User: A tryptophan sits in a helix of the target, a NUDIX domain-containing protein from Planctomycetota, at the site facing an 85-residue minibinder.

The target's sequence is: MPSRAPKKIECIARGLAVRDGRVLLCRNIEHDLAYLPGGHVDPGETAAEALAREFTEECGLSVRVGAFLLANEHIFTQQGKPRHEWNVVFHVEHSGGAWPETVTSLESDLAFEWCEVAVLPEANFVPAPLLAWLLAGGPDAISEPADAWVSHREPD

The starting binder is: MDEKFVEKAIEAIREKAKRKGIELSEDEARELFYIAYDILSKAYEKEAEFYGEENAAEQVMQDINVGAQAAVGAYQYRRRKRENQ

Predicted complex (target, then binder):
Amino acid sequence: MPSRAPKKIECIARGLAVRDGRVLLCRNIEHDLAYLPGGHVDPGETAAEALAREFTEECGLSVRVGAFLLANEHIFTQQGKPRHEWNVVFHVEHSGGAWPETVTSLESDLAFEWCEVAVLPEANFVPAPLLAWLLAGGPDAISEPADAWVSHREPD
Amino acid sequence: MDEKFVEKAIEAIREKAKRKGIELSEDEARELFYIAYDILSKAYEKEAEFYGEENAAEQVMQDINVGAQAAVGAYQYRRRKRENQ
């Protein structure tokens, strides 16, 4: 199949929320895929603004966006369409203090759950570079600037 | 799988582990490489199921830094799993 180059680079903001040693996951119910909550950065907003907006829209939570942690650049094909994404990950804190034990989804196709890092390989967590990062210690895994930007692409 | 890549990955795993205070033999790093490969391949295969594409294993091996991070993560995962919940 002749492949086409992606028409654009998409920036996706992702949040790392931690409660009692557990990480908050967003789960697509239909496909059973888990990932860090977040979404696309729209033109005219910062990545932090996008991340805060997505938390409100998806689960009704107000967050303060903190430090940049990692960027994952992914060039792949989704359902026949070429994609080029920059997934930028930030630490997030709940504006209301302690995180709620249960995070209720406001979108019928999504669920949210707290997950121990050690269980992530069995939770269908994606993408693989972020899984590797979390297993290696997450924020503590980055010892050099070169470790903070991870690129991978689907082979031709 | 490219043998030259595997050899470089094993070396990177030992170096990455050493920076975290973990001394690995070559055999231990080799074992961790395949454990990390299995874990990440399953993650990429799940993504491929959703996206309808293949080549998960090749994506894992594309960046030696990603491979090394994955192997250190696999080591810590196996330790925590054995040390109980």

What can you tell me about mutating the binder?

Reply: I can compare each variant with the running best, initially the starting binder. All the structures and effects come from a computational model, so they are plausible but untested.

User: If Ile39Thr, Glu58Leu and Gln59Asn were made, would you call the result a stronger or weaker binder?

Reply: Weaker, by prediction, so they are dropped. Originally, binder Ile39 in helix 2 rests against target Pro121, while Glu58 and Gln59 in helix 3 lie against target Pro155. The variant has no reliable pose, so contacts cannot explain the decline.

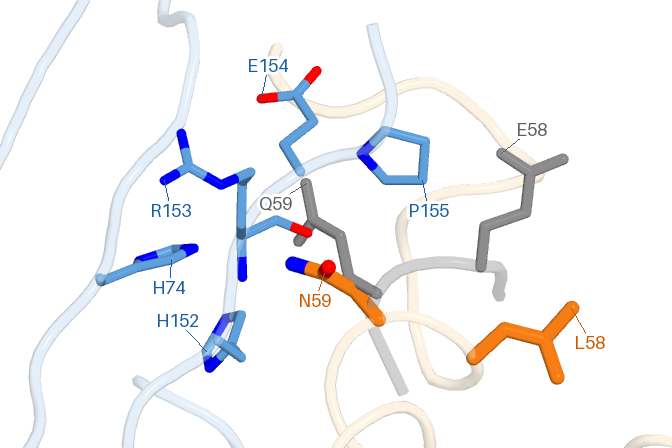
Gln59Asn and Glu58Leu near target His152, Arg153, Glu154 and Pro155, with old side chains gray, new ones orange and target residues blue. Dashes in these pictures mark polar contacts in a single prediction; some don't hold up in repeat predictions, and the text doesn't count them.

User: Do Glu58Pro and Lys81Glu together help or hurt?

Reply: Neither, the model suggests, and the starting binder stays. Proline replaces a side chain touching target Pro155, while binder Lys81 in helix 4 has no lasting contact to lose. The variant's placement is uncertain, which limits any interpretation.

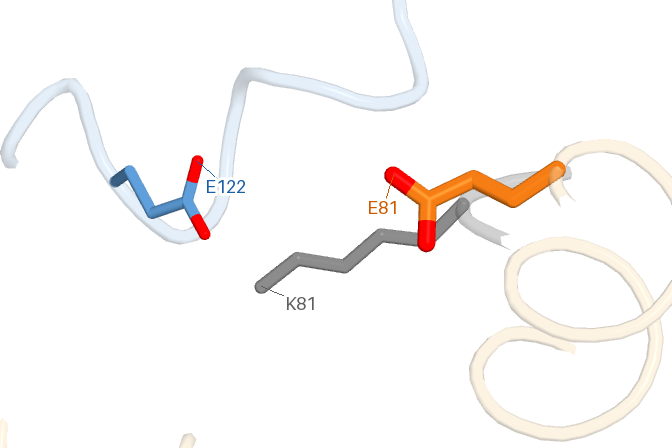
Lys81Glu and target Glu122, with the variant overlaid on the earlier design's pose.

User: Would Phe50Val disrupt binding to the target?

Reply: No, it is predicted to enhance binding, and becomes the running best. In helix 2, valine meets target His31 and Leu33 just as phenylalanine does. Elsewhere, binder Val66 reaches target Val150, and binder Tyr51 leaves target Phe76. A smaller hydrophobic side chain may let the helix settle better, though the unchanged partners leave that uncertain.

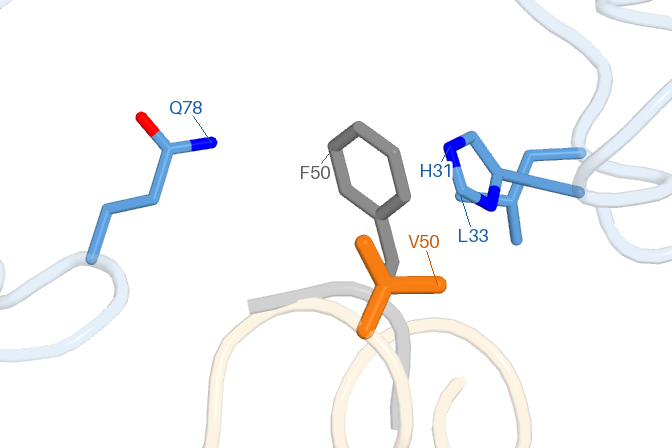
Phe50Val beside target His31, Leu33 and Gln78.

User: What happens to binding if we go with Asp63Val, Val66Ser and Gln69Tyr?

Reply: It improves greatly in the model, and all three carry forward. Binder Gln69, in a loop, hydrogen-bonds to the backbone of target Asp147; tyrosine instead nestles among target Leu70, Ala132, Trp133, Ile142 and Val150, a hydrophobic patch suited to a ring. In helix 3, Val63 lies against target Pro129 and His152, where aspartate hardly reaches the surface, while Ser66 largely gives up target Val150. Burying the ring probably contributes, but this variant cannot divide the credit.

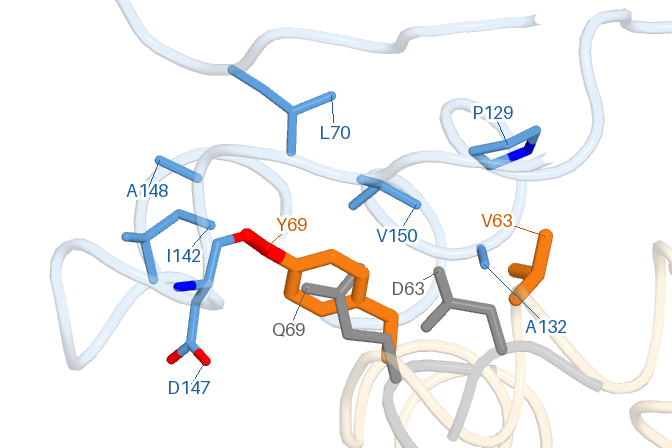
Gln69Tyr and Asp63Val among target Leu70, Pro129, Ala132, Ile142, Asp147 and Val150.

User: Does the Tyr51Arg variant bind the target more tightly than the running best?

Reply: No; predicted binding is weaker, so tyrosine stays. Binder Tyr51, at the end of helix 2, touches target Leu33 and Gln78 and pairs its backbone with target Gln79. Arginine keeps Gln78, reaches target Phe76 and forms a salt bridge with target Glu85, but loses the other contacts and approaches target Arg83. Repulsion and lost packing may outweigh the bridge.

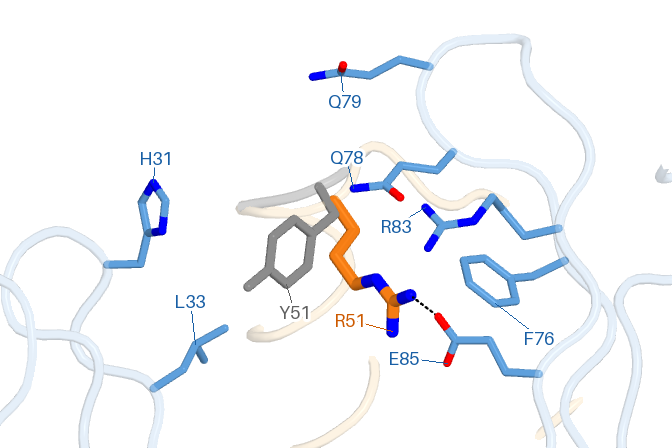
Tyr51Arg with target Leu33, Phe76, Gln78, Gln79, Arg83 and Glu85.

User: Is the variant with Lys20Arg and Val63Asn a weaker or stronger partner for the target?

Reply: Much stronger, the prediction says, and it becomes the running best. Binder Lys20 in helix 1 only grazes the target, whereas arginine, with its broad charged tip, forms a salt bridge with target Asp147 and hydrogen-bonds to the backbone of target Ala141. Asn63 gives up most of valine's packing. The binder's loop also shifts: Gly52 takes over from Tyr51 in pairing with target Gln79, and Glu54 pairs with target Thr77. Arginine's bonds are a plausible cause, but neither mutation is isolated.

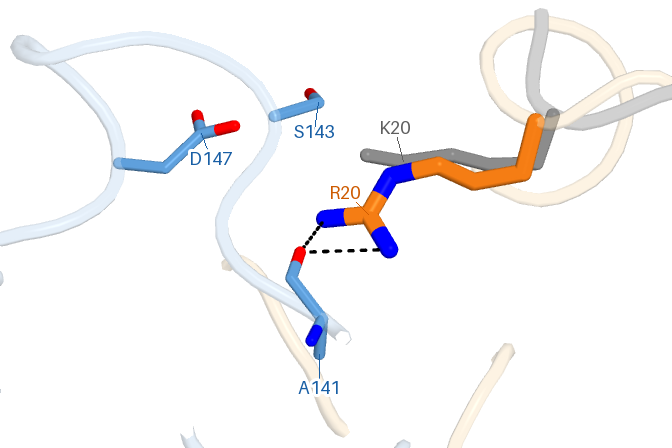
Lys20Arg near target Ala141, Ser143 and Asp147, with the old binder overlaid on the new pose.

User: If Glu54Met were made, would you expect a stronger or weaker binder?

Reply: Far weaker, by prediction, so it is set aside. Binder Glu54 lies against target Thr77, pairs backbones with it and hydrogen-bonds to the backbone of target Gly80. Methionine touches only target His74, and binder Gly52 and Glu53 lose their holds on target Gln79 and Phe76. Glutamate seems to position the whole loop through polar bonding that methionine's side chain cannot supply.

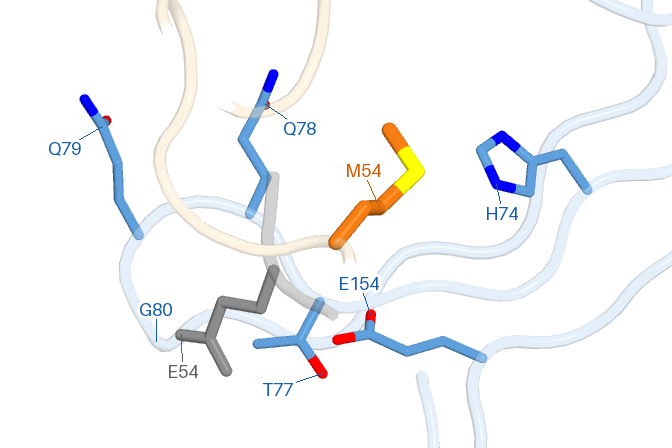
Glu54Met beside target His74, Thr77, Gln79 and Gly80.

User: Does Ala43Thr help or hurt?

Reply: It hurts badly in the model, so alanine stays. Binder Ala43 in helix 2 sits against target Ala128. Threonine keeps that contact and adds target Val126, but binder Ile39 comes away from target Leu131 and Leu135, and binder Arg20 trades its backbone bond from target Ala141 to Ala136. The branched side chain probably wedges a close-fitting helix out of place.

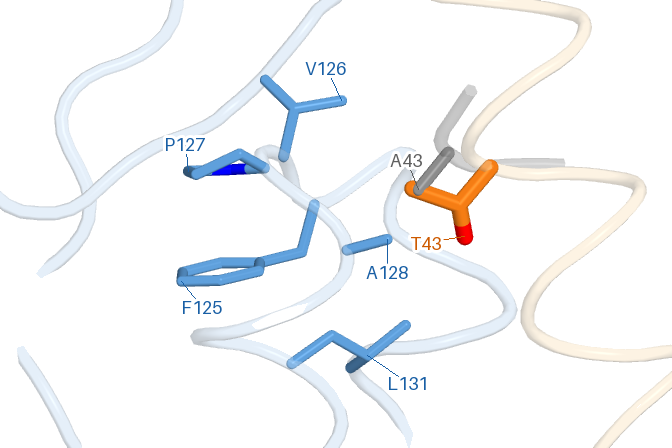
Ala43Thr next to target Val126, Pro127, Ala128 and Leu131.

User: Would Gln62Ala with Gln76Leu disrupt binding?

Reply: Yes, predicted binding is severely disrupted, and neither is kept. Binder Gln62 in helix 3 lies along target His152, Arg153 and Pro155, hydrogen-bonding to the Arg153 backbone. Alanine is too short to do more than skim that stretch, and binder Gln59 loses its bond to target His152. In helix 4, Leu76 touches target Ala136 just as glutamine does. That points toward Gln62Ala, without isolating it.

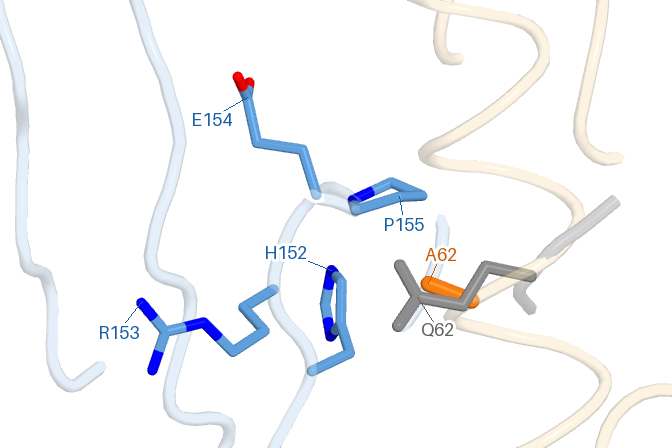
Gln62Ala alongside target His152, Arg153, Glu154 and Pro155.

User: What happens to binding if we go with Ala43Thr, Gln62Ala and Tyr69Gln?

Reply: It is predicted to get much weaker, leaving the running best unchanged. Binder Thr43 again adds target Val126, and Ala62 loses the bond to target Arg153. Binder Tyr69 fills the patch around target Trp133 and bonds to the target's Asp147 backbone, whereas glutamine only brushes the area. Ala43Thr is costly alone, so the others' shares are unclear.

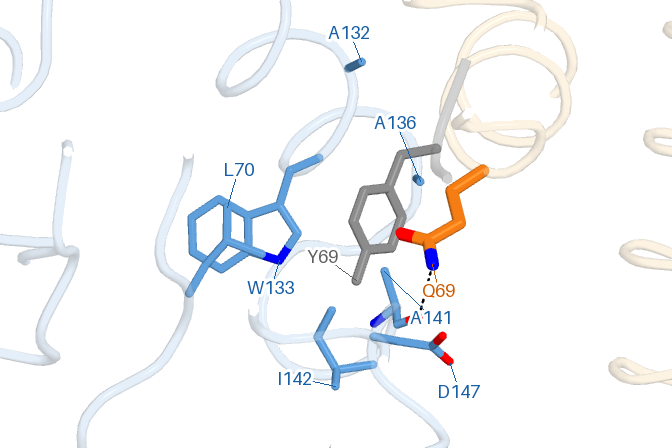
Tyr69Gln among target Leu70, Ala132, Trp133, Ala136, Ala141, Ile142 and Asp147.

User: With just Gln62Ala and Tyr69Gln, does the variant bind more tightly than the running best?

Reply: No; computed binding is far weaker, and the pair is dropped. Binder Ala62 scarcely reaches target Arg153, and Gln69 retains only target Ala136 from tyrosine's pocket. Losing these holds appears costly even with Ala43 intact.

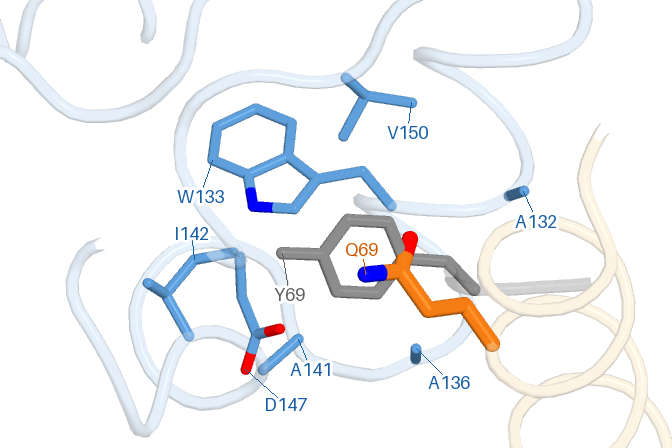
Tyr69Gln with target Ala132, Trp133, Ala136, Asp147 and Val150.

User: Is the variant with Tyr69Gln alone a weaker or stronger partner?

Reply: Much weaker, it appears from the model, so tyrosine stays. Glutamine touches only target Trp133, losing the rest of the pocket and the bond to target Asp147. Farther away, binder Glu54 and Gln59 lose bonds to target Gly80 and His152. This isolates position 69, and suggests the ring steadies the wider interface as well as covering hydrophobic surface.

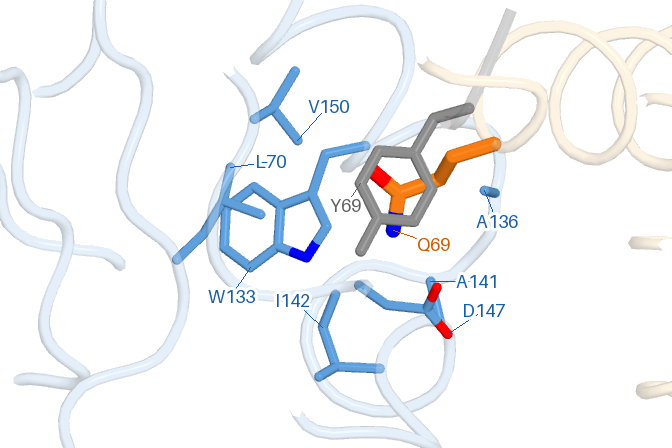
Tyr69Gln near target Leu70, Trp133, Ala136, Ile142, Asp147 and Val150.

User: If Arg19Lys were made, would you call the result a stronger or weaker binder?

Reply: Neither; predicted binding is comparable, and the running best keeps arginine. Binder Arg19 in helix 1 forms salt bridges with target Glu144 and Asp147, while lysine finds no steady partner. These bridges apparently add little, perhaps because water competes for them and binder Arg20 already engages Asp147.

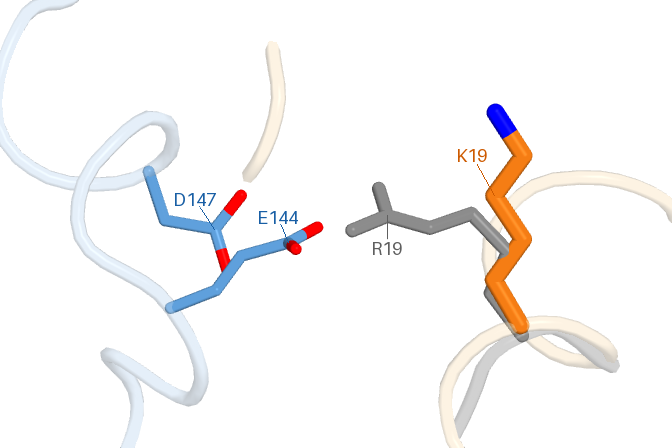
Arg19Lys facing target Glu144 and Asp147.

User: Do Ala43Gly, Glu47Ala and Tyr69Gln help or hurt?

Reply: They hurt greatly, by prediction, and none carries forward. In helix 2, Gly43 loses alanine's contact with target Ala128, and Ala47 touches target Leu33 in place of glutamate's partners, target Val126 and Pro127. Binder Gln69 again leaves the pocket mostly empty. Since Tyr69Gln alone causes a large predicted loss, the other mutations cannot be judged separately.

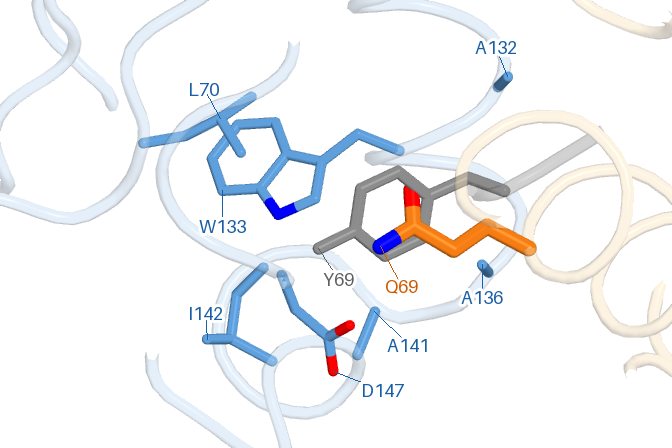
Tyr69Gln beside target Leu70, Ala132, Trp133, Ala136, Ala141 and Asp147.

User: Would Glu54Met with Tyr77Glu disrupt binding?

Reply: Yes, the model expects severe disruption, so both are dropped. Besides replacing the loop glutamate, this removes binder Tyr77 in helix 4, which rests on target Pro121 and hydrogen-bonds to target Glu122. A glutamate there might repel Glu122, but no trustworthy pose shows this, and Glu54Met is already damaging alone.

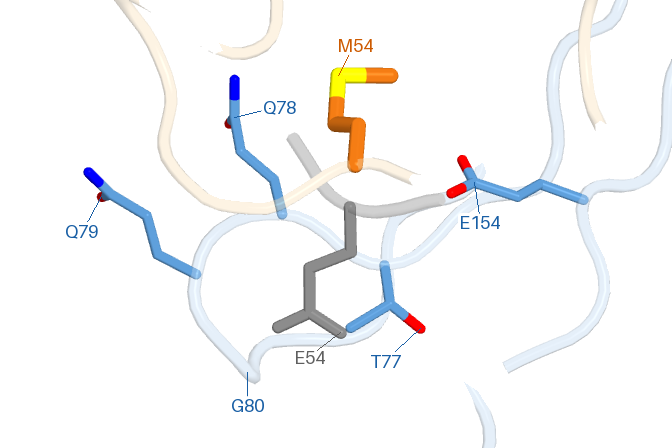
Glu54Met near target Thr77, Gln78, Gln79, Gly80 and Glu154.

User: Which design is best overall?

Reply: The one carrying Lys20Arg, Phe50Val, Asp63Asn, Val66Ser and Gln69Tyr. It is predicted to bind far better than the start, with a confidently modelled interface.

Its sequence is: MDEKFVEKAIEAIREKAKRRGIELSEDEARELFYIAYDILSKAYEKEAEVYGEENAAEQVMQNINSGAYAAVGAYQYRRRKRENQ

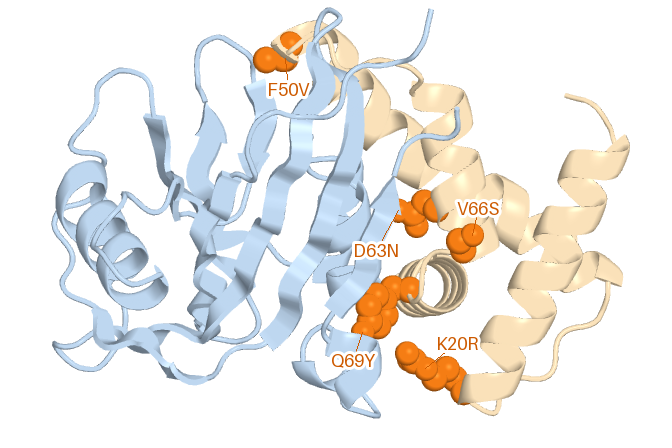
The whole final complex, with the target pale blue, the binder pale orange and side chains that differ from the start as orange spheres.

User: What does this target want from a binder?

Reply: The predictions favor tyrosine at binder position 69, filling the hydrophobic pocket around target Trp133, and glutamate at 54, holding the loop against target Thr77 and Gly80. Along helix 2, they favor a small alanine at 43 against target Ala128, a compact hydrophobe at 50 by target His31 and Leu33, and tyrosine at 51.

Arginine at binder position 20, reaching target Asp147, and glutamine at 62, bonding to the target's Arg153 backbone, also look favorable, though that evidence comes from combined mutations. Position 19 tolerates lysine.

The predictions argue against a branched threonine at 43, a positive charge at 51 near target Arg83, a hydrophobic methionine at 54, and giving up the ring at 69.